Supplementary Note: Substitutions in a 77-residue minibinder against an OmpH family outer membrane protein

One phenylalanine stands out at the site studied here. It lies on a long helix of the target, in a stretch crowded with glutamines, and offers an aromatic ring where most neighbours offer polar amides. The target is an OmpH family outer membrane protein from Bacteroidota, and the sequence used may be one domain of it. All structures and binding outcomes described below are computed predictions; none has been measured.

Target sequence: MKKLSILFLSTFFLFSCNQGKTAFVDSLKLLKDYKETQDIQKKFEKKSDSLKAGFDALSQNFQKDVQDYQSKMAKMSDKVKQETEQNLVGRQQQIQQMQQVEGQRFQQESQASMDSLLSKVKKFVSQYGKDNGYDYIFGSNETQNILYGSEKNDITATILEALNKAYETKK

Starting binder sequence: SAALRRDRRRLARLQEIAQEFARTGRIDPEEAERLIAQLRESGNARIQLQTTFVAGILKMFSSSRELQRAIDRILRR

This is the structural model for those sequences.
Amino acid sequence: MKKLSILFLSTFFLFSCNQGKTAFVDSLKLLKDYKETQDIQKKFEKKSDSLKAGFDALSQNFQKDVQDYQSKMAKMSDKVKQETEQNLVGRQQQIQQMQQVEGQRFQQESQASMDSLLSKVKKFVSQYGKDNGYDYIFGSNETQNILYGSEKNDITATILEALNKAYETKK
Amino acid sequence: SAALRRDRRRLARLQEIAQEFARTGRIDPEEAERLIAQLRESGNARIQLQTTFVAGILKMFSSSRELQRAIDRILRR
């Protein structure tokens, strides 16, 4: 009985050494260096530049019509002046309404892209953890939620390479 | 860190400006431009991406003051 108890205890210690695989990632570095993050930024910069150019053209045309009216108003009847001014005010209001509509649409589209991006990264890291036998993969943030992590447990570069490869393959 | 809390407060204010614009069509582009300039110095990639989105909205107002000044000249406001 004593010899059997000693063998059972030795076997138990061997199994304990192989449990509990953990790692961590620098979530901010991952997001920064992920290619989809960079492509989303470029997409919305290009879209906003296009919208700005369209509104600048509308503004320039409107200002020309205001200047044309100012050059001619001394020869206009009071009725024609009132009608012209009402038309110009209405056009300025229409441009403002278009800016509001496009601004709301841009905000909704950009927020949806951010939410999709963050969800994709989270799902990818979760699946990576499952596929590679991790019990936990912790995401660090700027709140100092990880006070110490050894270099061998930092898998940020490995996850980033796999994440970018998956993105570029489907792109 | 103190820098992260400052940048979060600035981003929250910039987002409030964008929400007020979406609700009312009115914006103070000078305050928004100042906040964007400050937030471009952030080391936080999430804050920088959100700043890019709001900066995109702000670009639509680059001509808004010129439109209002043109109307004010006609109406002598």
């Amino acid at each position: 009985m004593k010899k059997l108890s000693i063998l059972f205890l030795s076997t138990f210690f061997l199994f304990s050494c192989n449990q509990g695989k953990t790692a961590f990632v620098d979530s901010l570095k991952l997001l920064k260096d992920y290619k989809e993050t960079q492509d989303i930024q470029k997409k919305f910069e290009k879209k906003s530049d296009s919208l700005k150019a369209g509104f600048d053209a509308l503004s320039q045309n409107f200002q020309k019509d205001v200047q044309d009216y100012q050059s001619k108003m001394a020869k206009m009847s009071d009725k024609v002046k009132q009608e012209t001014e009402q038309n110009l005010v209405g056009r300025q209001q229409q441009i403002q309404q278009m800016q509001q509509v496009e601004g709301q649409r841009f905000q909704q589209e950009s927020q949806a892209s951010m939410d999709s991006l963050l969800s994709k990264v989270k799902k990818f890291v979760s699946q990576y953890g499952k596929d590679n036998g991790y019990d936990y993969i912790f995401g660090s943030n700027e709140t100092q939620n990880i006070l110490y992590g050894s270099e061998k447990n930092d898998i940020t570069a490995t996850i980033l390479e796999a994440l970018n490869k998956a993105y570029e393959t489907k792109k | 860190s103190a820098a992260l809390r400052r940048d979060r407060r600035r981003l929250a204010r910039l987002q409030e400006i964008a929400q007020e614009f979406a609700r009312t069509g009115r914006i103070d582009p000078e305050e928004a431009e100042r906040l964007i300039a400050q937030l471009r110095e952030s080391g936080n990639a999430r804050i920088q991406l959100q700043t890019t989105f709001v900066a995109g909205i702000l670009k639509m107002f680059s001509s808004s003051r010129e439109l209002q000044r043109a109307i004010d000249r006609i109406l002598r406001r």

The phenylalanine is target Phe106. In the starting model, the binder's third helix supplies most of the interface. Binder Ile57 and Met60 pack against Phe106, while binder Phe53 sits among target Ile40, Phe44, Ser110 and Met114. Further along the same helix, binder Leu67, Ile71 and Ile74 cover a nonpolar patch that includes target Phe62, Val66 and Leu88. The first helix adds a few contacts near target Gln99 and Gln100. Each round below tests one or more substitutions on the best design so far.

The first round tests p.Ala22Val/p.Gln68Met. Binder Ala22, on the first helix, makes a backbone hydrogen bond to target Gln100 and packs on Gln104; binder Gln68, on the third, hydrogen-bonds to target Gln92. In simulations of the complex with the target, the double variant is predicted to bind about as favorably as the best design so far, which is kept. Val22 retains the backbone hydrogen bond and packs on Gln100, whereas Met68 has only marginal contact with Gln92. A small gain in nonpolar surface may offset the lost polar contact.

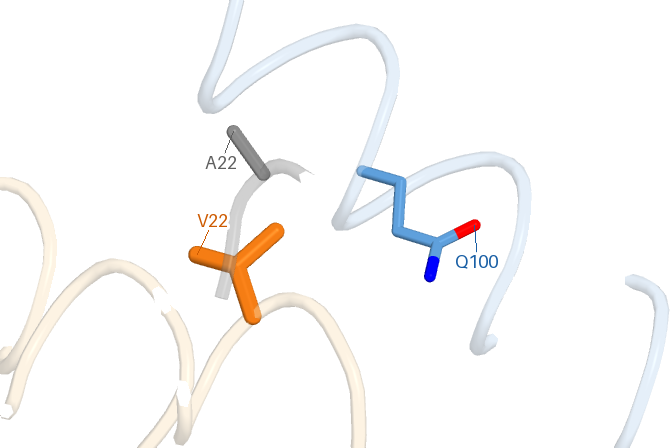
Close-up of p.Ala22Val near target Gln100, with the old side chain in gray, the new one in orange and target residues in blue. Dashes in these pictures mark polar contacts in a single prediction; some don't hold up in repeat predictions, and the text doesn't count them.

The next round tests p.Ile57Lys. Binder Ile57, on the third helix, packs on target Phe106 and Gln107. Computed ranking of p.Ile57Lys against the best design so far: better. The substitution is carried forward. Lys57 still packs on Phe106, adds Gly103, and hydrogen-bonds to Gln107. A long, polar side chain probably suits this mixed aromatic and polar surface better than a purely nonpolar one.

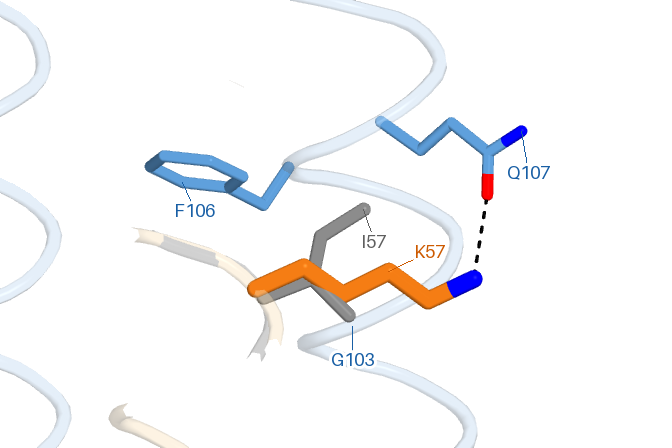
Close-up of p.Ile57Lys with target Gly103, Phe106 and Gln107.

The following round combines p.Leu4Val/p.Lys59Asn/p.Glu66Val. Binder Leu4, on the first helix, packs on target Glu142. On the third helix, Lys59 packs on target Ser48 and Lys52 and forms a salt bridge with Asp49, while Glu66 lies at the edge of Gln63. If the three are engineered into this binder, the target is predicted to find it an essentially unchanged partner, and the best design so far stands. Val4 keeps the Glu142 contact, Asn59 hydrogen-bonds to Ser48 and Asp49, and Val66 packs on Gln63. New hydrogen bonds may compensate for the lost salt bridge, although binder Met60 also loses contacts with Phe55 and Gln99.

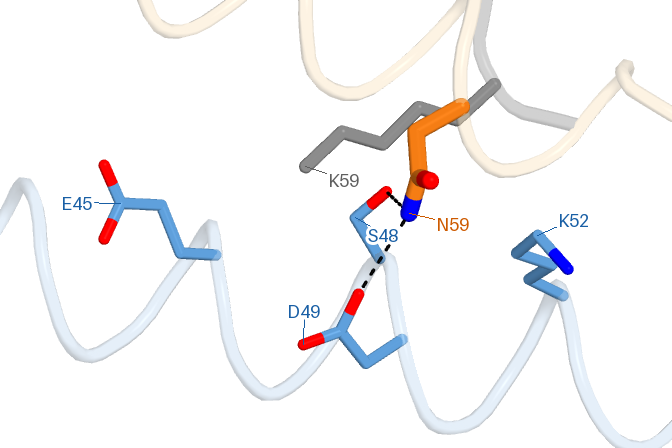
Close-up of p.Lys59Asn with target Glu45, Ser48, Asp49 and Lys52.

The next round tests p.Phe53Trp. Binder Phe53 packs on target Ile40, Phe44, Ser110 and Met114. Variant p.Phe53Trp, computed against the target: a large predicted loss in affinity. It is not carried forward. Trp53 touches only Ser110 and Met114. The larger indole probably fits poorly in the space that phenylalanine occupies.

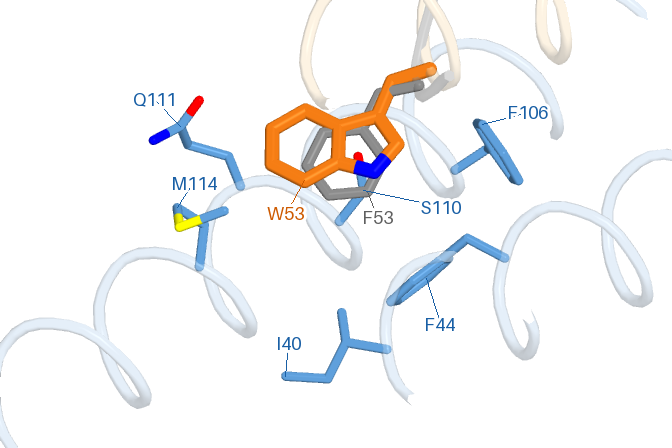
Close-up of p.Phe53Trp with target Ile40, Phe44, Phe106, Ser110, Gln111 and Met114.

Another round pairs p.Glu66Ser/p.Ile71Leu. Binder Glu66 has slight contact with target Gln63, and binder Ile71 packs on target Phe62, Leu88, Val89 and Gln92. Given this pair, the model would expect binding that is nearly unaltered, so the best design so far remains in place. Ser66 hydrogen-bonds to Gln63, and Leu71 keeps all four of its predecessor's contacts. Leucine and isoleucine are alike in size and polarity, which probably explains why the patch accepts either.

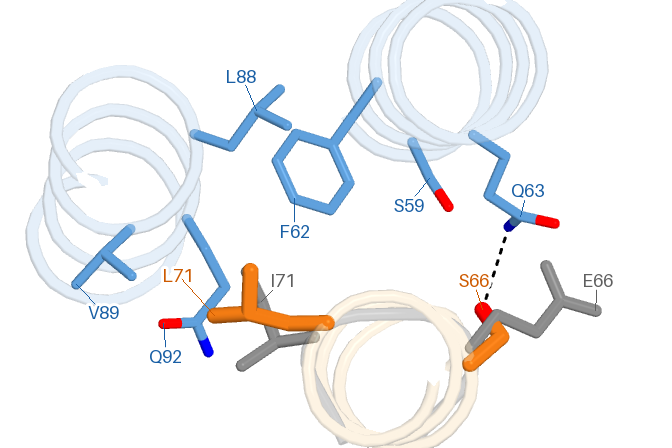
Close-up of p.Glu66Ser/p.Ile71Leu with target Ser59, Phe62, Gln63, Leu88, Val89 and Gln92.

The next round combines p.Gln50Asp/p.Phe53Met/p.Ala70Arg. Binder Gln50 packs on target Met114, Phe53 has the four contacts described above, and Ala70 packs on target Phe62 and Val66. In simulations of the complex with the target, this triple variant is predicted to bind far less favorably than the best design so far, and it is set aside. Asp50 has no steady target contact, Met53 keeps only Ser110, and Arg70 merely grazes its neighbours. Charge placed beside nonpolar target side chains is a plausible cost, as is the loss of the aromatic ring, but the three effects cannot be separated.

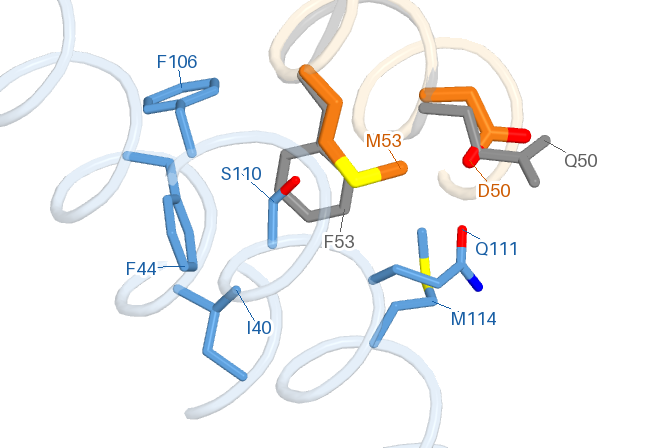
Close-up of p.Gln50Asp/p.Phe53Met with target Ile40, Phe44, Phe106, Ser110, Gln111 and Met114.

The following round joins p.Arg23His/p.Gln50Tyr/p.Phe53Tyr. Binder Arg23, on the first helix, has no steady target contact; Gln50 packs on target Met114, and Phe53 again holds its four contacts. Computed ranking of the triple variant against the best design so far: far worse. The earlier design is retained. His23 also makes no steady contact, Tyr50 stays on Met114, and Tyr53 loses only Ile40. The added hydroxyl at position 53 may be unwelcome in a largely nonpolar pocket, although the other two substitutions may contribute.

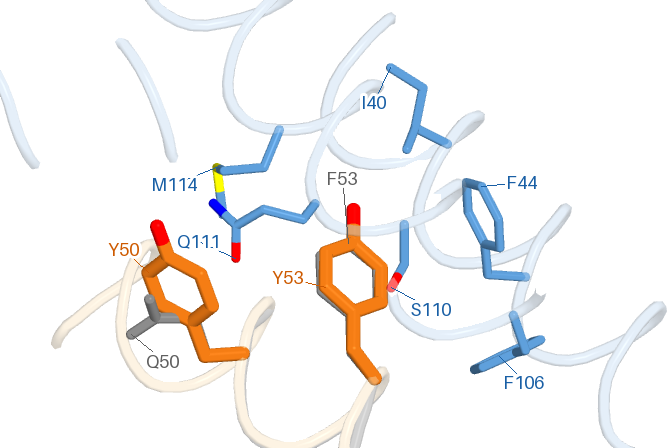
Close-up of p.Gln50Tyr/p.Phe53Tyr with target Ile40, Phe44, Phe106, Ser110, Gln111 and Met114.

The next round tests p.Gly56Thr/p.Lys57Trp/p.Arg73Leu, all on the third helix. Binder Gly56 lies at the margin of target Ser48 and Phe106, Lys57 packs on Gly103 and Phe106 and hydrogen-bonds to Gln107, and Arg73 sits near Gln70. If all three are engineered into this binder, the target is predicted to find it a much looser partner. None is adopted. Thr56 gains a hydrogen bond to Ser48, but Trp57 leaves Phe106 for a faint contact with Gln99, and Leu73 changes little. The bulky indole at position 57 may be hard to accommodate; the combination leaves this unproven.

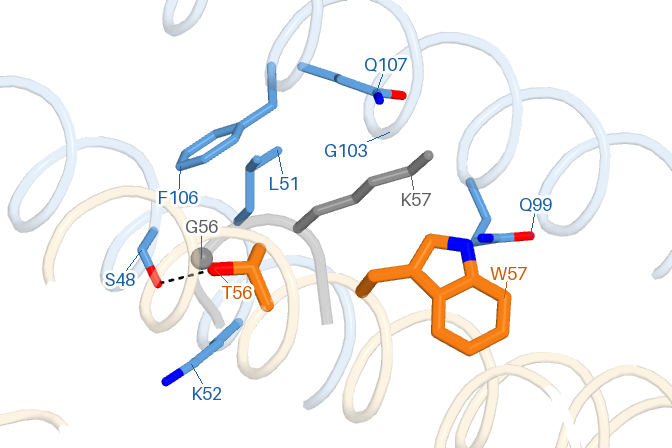
Close-up of p.Gly56Thr/p.Lys57Trp with target Ser48, Leu51, Lys52, Gln99, Gly103, Phe106 and Gln107.

A further round combines p.Asn44Met/p.Arg73Pro/p.Ile74Val. Binder Asn44, in a loop, packs on target Leu28; Arg73 lies near target Gln70; and Ile74 packs on Val66, Tyr69, Glu85 and Leu88. The variant, computed against the target: a large predicted loss in affinity. The best design so far is unchanged. The model cannot place this variant reliably, so its new contacts cannot be interpreted. Proline tends to disrupt helices, and position 73 is within one, which makes p.Arg73Pro a likely but unisolated cause.

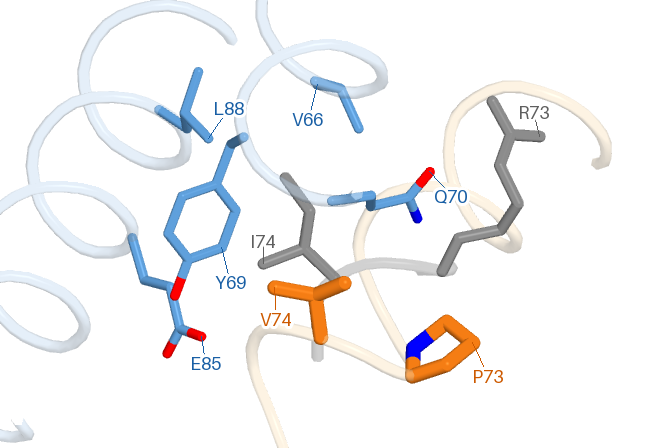
Close-up of p.Arg73Pro/p.Ile74Val with target Val66, Tyr69, Gln70, Glu85 and Leu88.

The next round tests p.Ser1His. Binder Ser1, at the very start of the chain, only brushes target Glu142. Given p.Ser1His, the model would expect binding that is about the same, and the substitution is not carried forward. His1 packs on target Gln144 instead. One peripheral contact probably matters little to the whole interface.

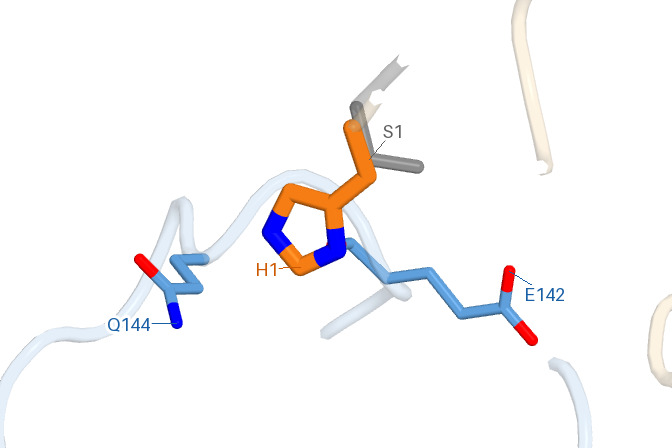
Close-up of p.Ser1His with target Glu142 and Gln144.

The following round tests p.Lys57Ser. Binder Lys57 packs on target Gly103 and Phe106 and hydrogen-bonds to Gln107. In simulations of the complex with the target, the p.Lys57Ser variant is predicted to bind less favorably than the best design so far, which keeps its lysine. Ser57 retains packing on Phe106 alone. The shorter side chain probably offers too little reach and surface here.

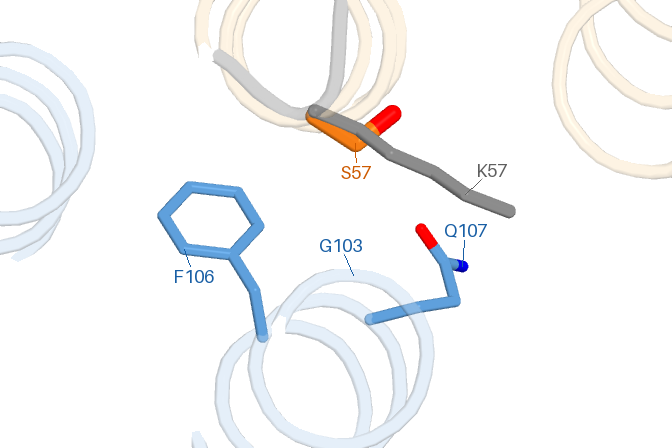
Close-up of p.Lys57Ser with target Gly103, Phe106 and Gln107.

Another round combines p.Ala22Pro/p.Gly56Arg/p.Phe61Leu. Binder Ala22 makes a backbone hydrogen bond to target Gln100, Gly56 lies at the margin of Ser48 and Phe106, and Phe61 packs on Gln99 and Gln100. Computed ranking of the triple variant against the best design so far: better. All three are carried forward. Pro22 packs on Gln99 and Gln100 without the hydrogen bond, Arg56 packs on Glu45 and Phe106 and forms a salt bridge with Glu45, and Leu61 packs on Phe55 and Gln99. The binder also shifts on the target, losing a salt bridge between binder Arg8 and target Glu142. The new charge pairing at Glu45 may help, but the gain belongs to the set.

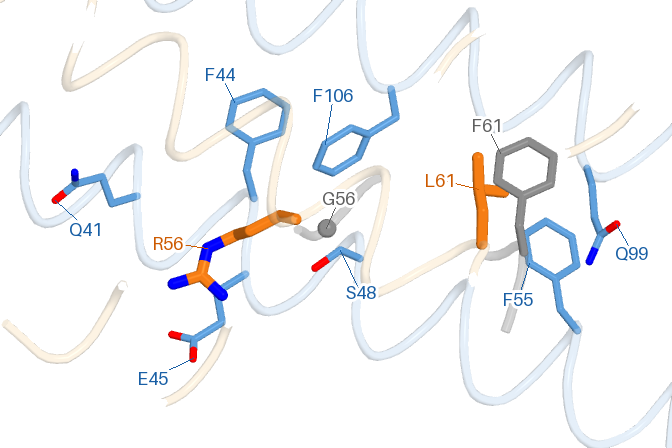
Close-up of p.Gly56Arg/p.Phe61Leu with target Gln41, Phe44, Glu45, Ser48, Phe55, Gln99 and Phe106.

The next round tests p.Arg69Glu. Binder Arg69, on the third helix, has no steady target contact. If p.Arg69Glu is engineered into this binder, the target is predicted to find it much the same partner, and the arginine stays. Glu69 makes no steady contact either. Distance from the target probably explains why even a reversal of charge matters little.

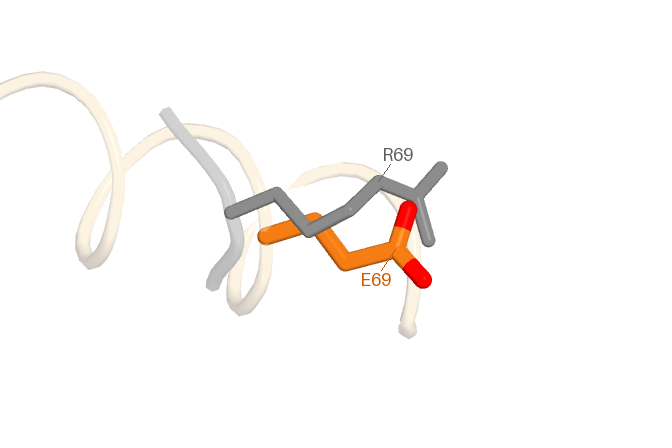
Close-up of p.Arg69Glu, where no target residue is close enough to be drawn.

The following round pairs p.Phe21Leu/p.Val54Thr. Binder Phe21, on the first helix, and Val54, on the third, have no steady target contact in the best design so far. The double variant, computed against the target: a predicted gain in affinity. Both substitutions are carried forward. Neither new side chain touches the target. Elsewhere, binder Arg23 gains a backbone hydrogen bond to Gln96 and Gln50 a hydrogen bond to Gln111, while Phe53 loses Ile40 and Met114. These mixed changes do not clearly explain the gain.

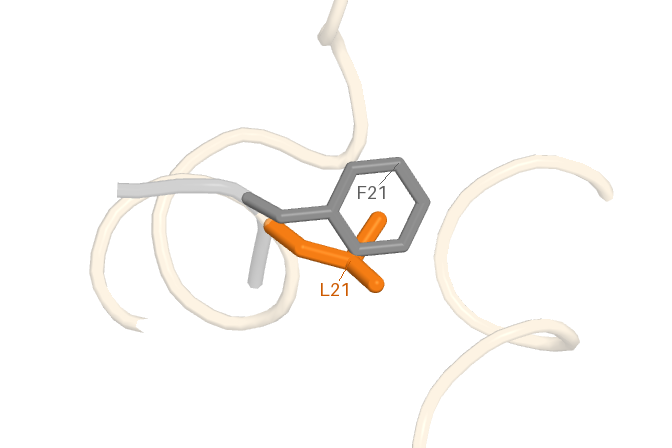
Close-up of p.Phe21Leu, where no target residue is close enough to be drawn.

The next round tests p.Lys57Glu. Binder Lys57 has the same contacts with target Gly103, Phe106 and Gln107 as before. Given p.Lys57Glu, the model would expect binding that is about unaltered, and lysine is retained. Glu57 packs only on Phe106. Glutamate is also long and polar, which may be enough at this position whatever the sign of its charge.

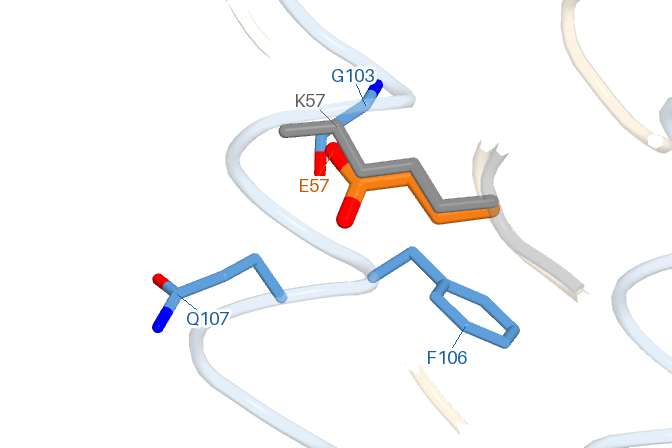
Close-up of p.Lys57Glu with target Gly103, Phe106 and Gln107.

A further round joins p.Ser1Arg/p.Ser62Tyr/p.Ala70Met. Binder Ser1 grazes target Thr143, Ser62 hydrogen-bonds to Lys52, and Ala70 packs on Phe62. In simulations of the complex with the target, the triple variant is predicted to bind about as favorably as the best design so far, which stands. Arg1 and Tyr62 make no steady contact, while Met70 packs on Phe62, Gln63 and Val66. Extra nonpolar surface at position 70 may balance the polar contact lost at 62.

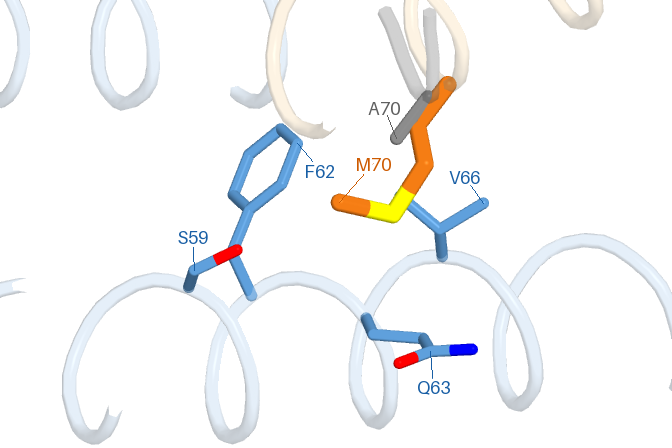
Close-up of p.Ala70Met with target Ser59, Phe62, Gln63 and Val66.

The next round combines p.Leu61Ile/p.Leu67Met/p.Ile74Glu. Binder Leu61 packs on target Phe55 and Gln99, Leu67 on Phe62, Gln92 and Ile95, and Ile74 on Val66, Tyr69, Glu85 and Leu88. Computed ranking of the triple variant against the best design so far: worse. None is adopted. Ile61 keeps only Gln99, Met67 moves to Asp56, Ser59 and Gln60, and Glu74 hardly reaches Gln70. A negative charge near nonpolar residues and target Glu85 is a plausible penalty, though not an isolated one.

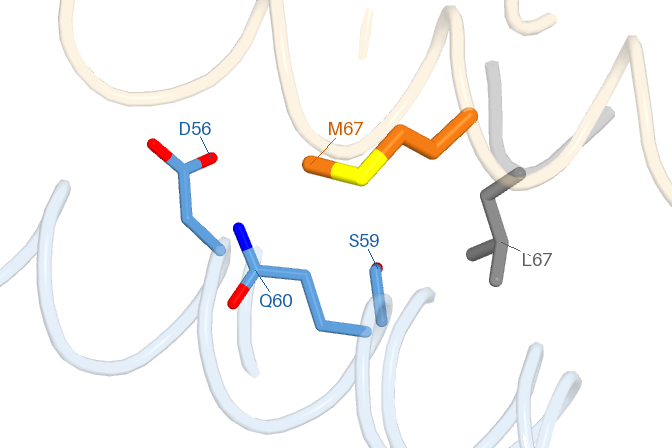
Close-up of p.Leu67Met with target Asp56, Ser59 and Gln60.

Another round tests p.Arg46Tyr/p.Arg56Lys/p.Lys57Glu. Binder Arg46 packs on target Met114 and Leu118 and forms a salt bridge with Asp115; Arg56 packs on Glu45 and Phe106 and forms a salt bridge with Glu45; Lys57 contacts Gly103, Phe106 and Gln107. If these are engineered into this binder, the target is predicted to find it a far looser partner, and all three are left out. The model gives no reliable placement, so no new contacts can be described. Since p.Lys57Glu alone is predicted to be nearly neutral, suspicion falls on the other two or on the combination; tyrosine cannot replace the charge of Arg46.

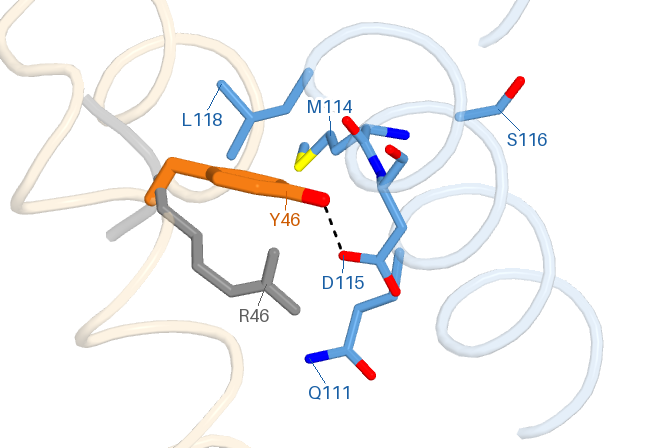
Close-up of p.Arg46Tyr with target Gln111, Met114, Asp115, Ser116 and Leu118.

The overall best design is therefore the one reached with p.Phe21Leu/p.Val54Thr, which also carries p.Ile57Lys and p.Ala22Pro/p.Gly56Arg/p.Phe61Leu. Its predicted binding is far better than that of the starting design.

Final binder sequence: SAALRRDRRRLARLQEIAQELPRTGRIDPEEAERLIAQLRESGNARIQLQTTFTARKLKMLSSSRELQRAIDRILRR

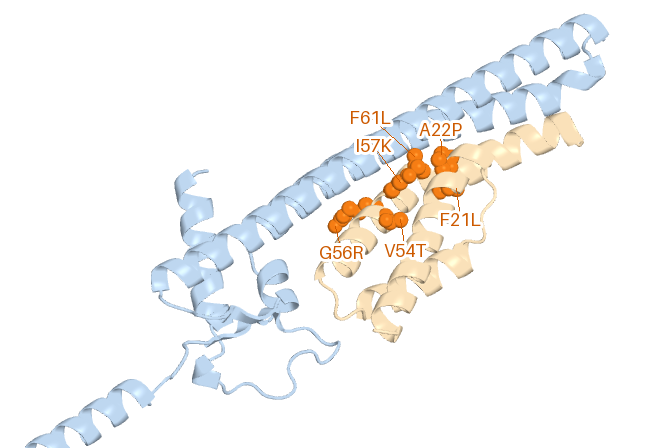
The whole final complex, with the target in pale blue, the binder in pale orange and the side chains that differ from the start as orange spheres.

Taken together, the predictions favor a binder whose third helix carries the interface with a different chemistry at each part. At position 53 they favor phenylalanine, which packs on target Phe44 and Ser110 in the final model. Tryptophan alone is predicted to be much worse, and the sets containing methionine or tyrosine are also predicted to be much worse, though their other substitutions may share the blame.

At position 57, beside target Phe106, a long polar side chain is favored. Lysine ranks above isoleucine and serine, glutamate is about equal to lysine, and tryptophan appears only in a set predicted to be far worse. Positions 46 and 56 place arginines next to target Asp115 and Glu45, so positive charge looks suitable there, but neither arginine has been tested alone.

Further along the helix, positions 67, 71 and 74 appear to call for nonpolar side chains against target Phe62, Leu88 and their neighbours. Leucine and isoleucine appear interchangeable at 71. Position 70 tolerates alanine or, within a neutral set, methionine. Charge at 70 or 74 occurs only in losing combinations, and is best avoided along with proline inside this helix. On the first helix, proline at 22 is compatible with the best prediction, though its own contribution is unknown. Positions 1 and 69 have little influence in the changes tried, which leaves them free for other design needs.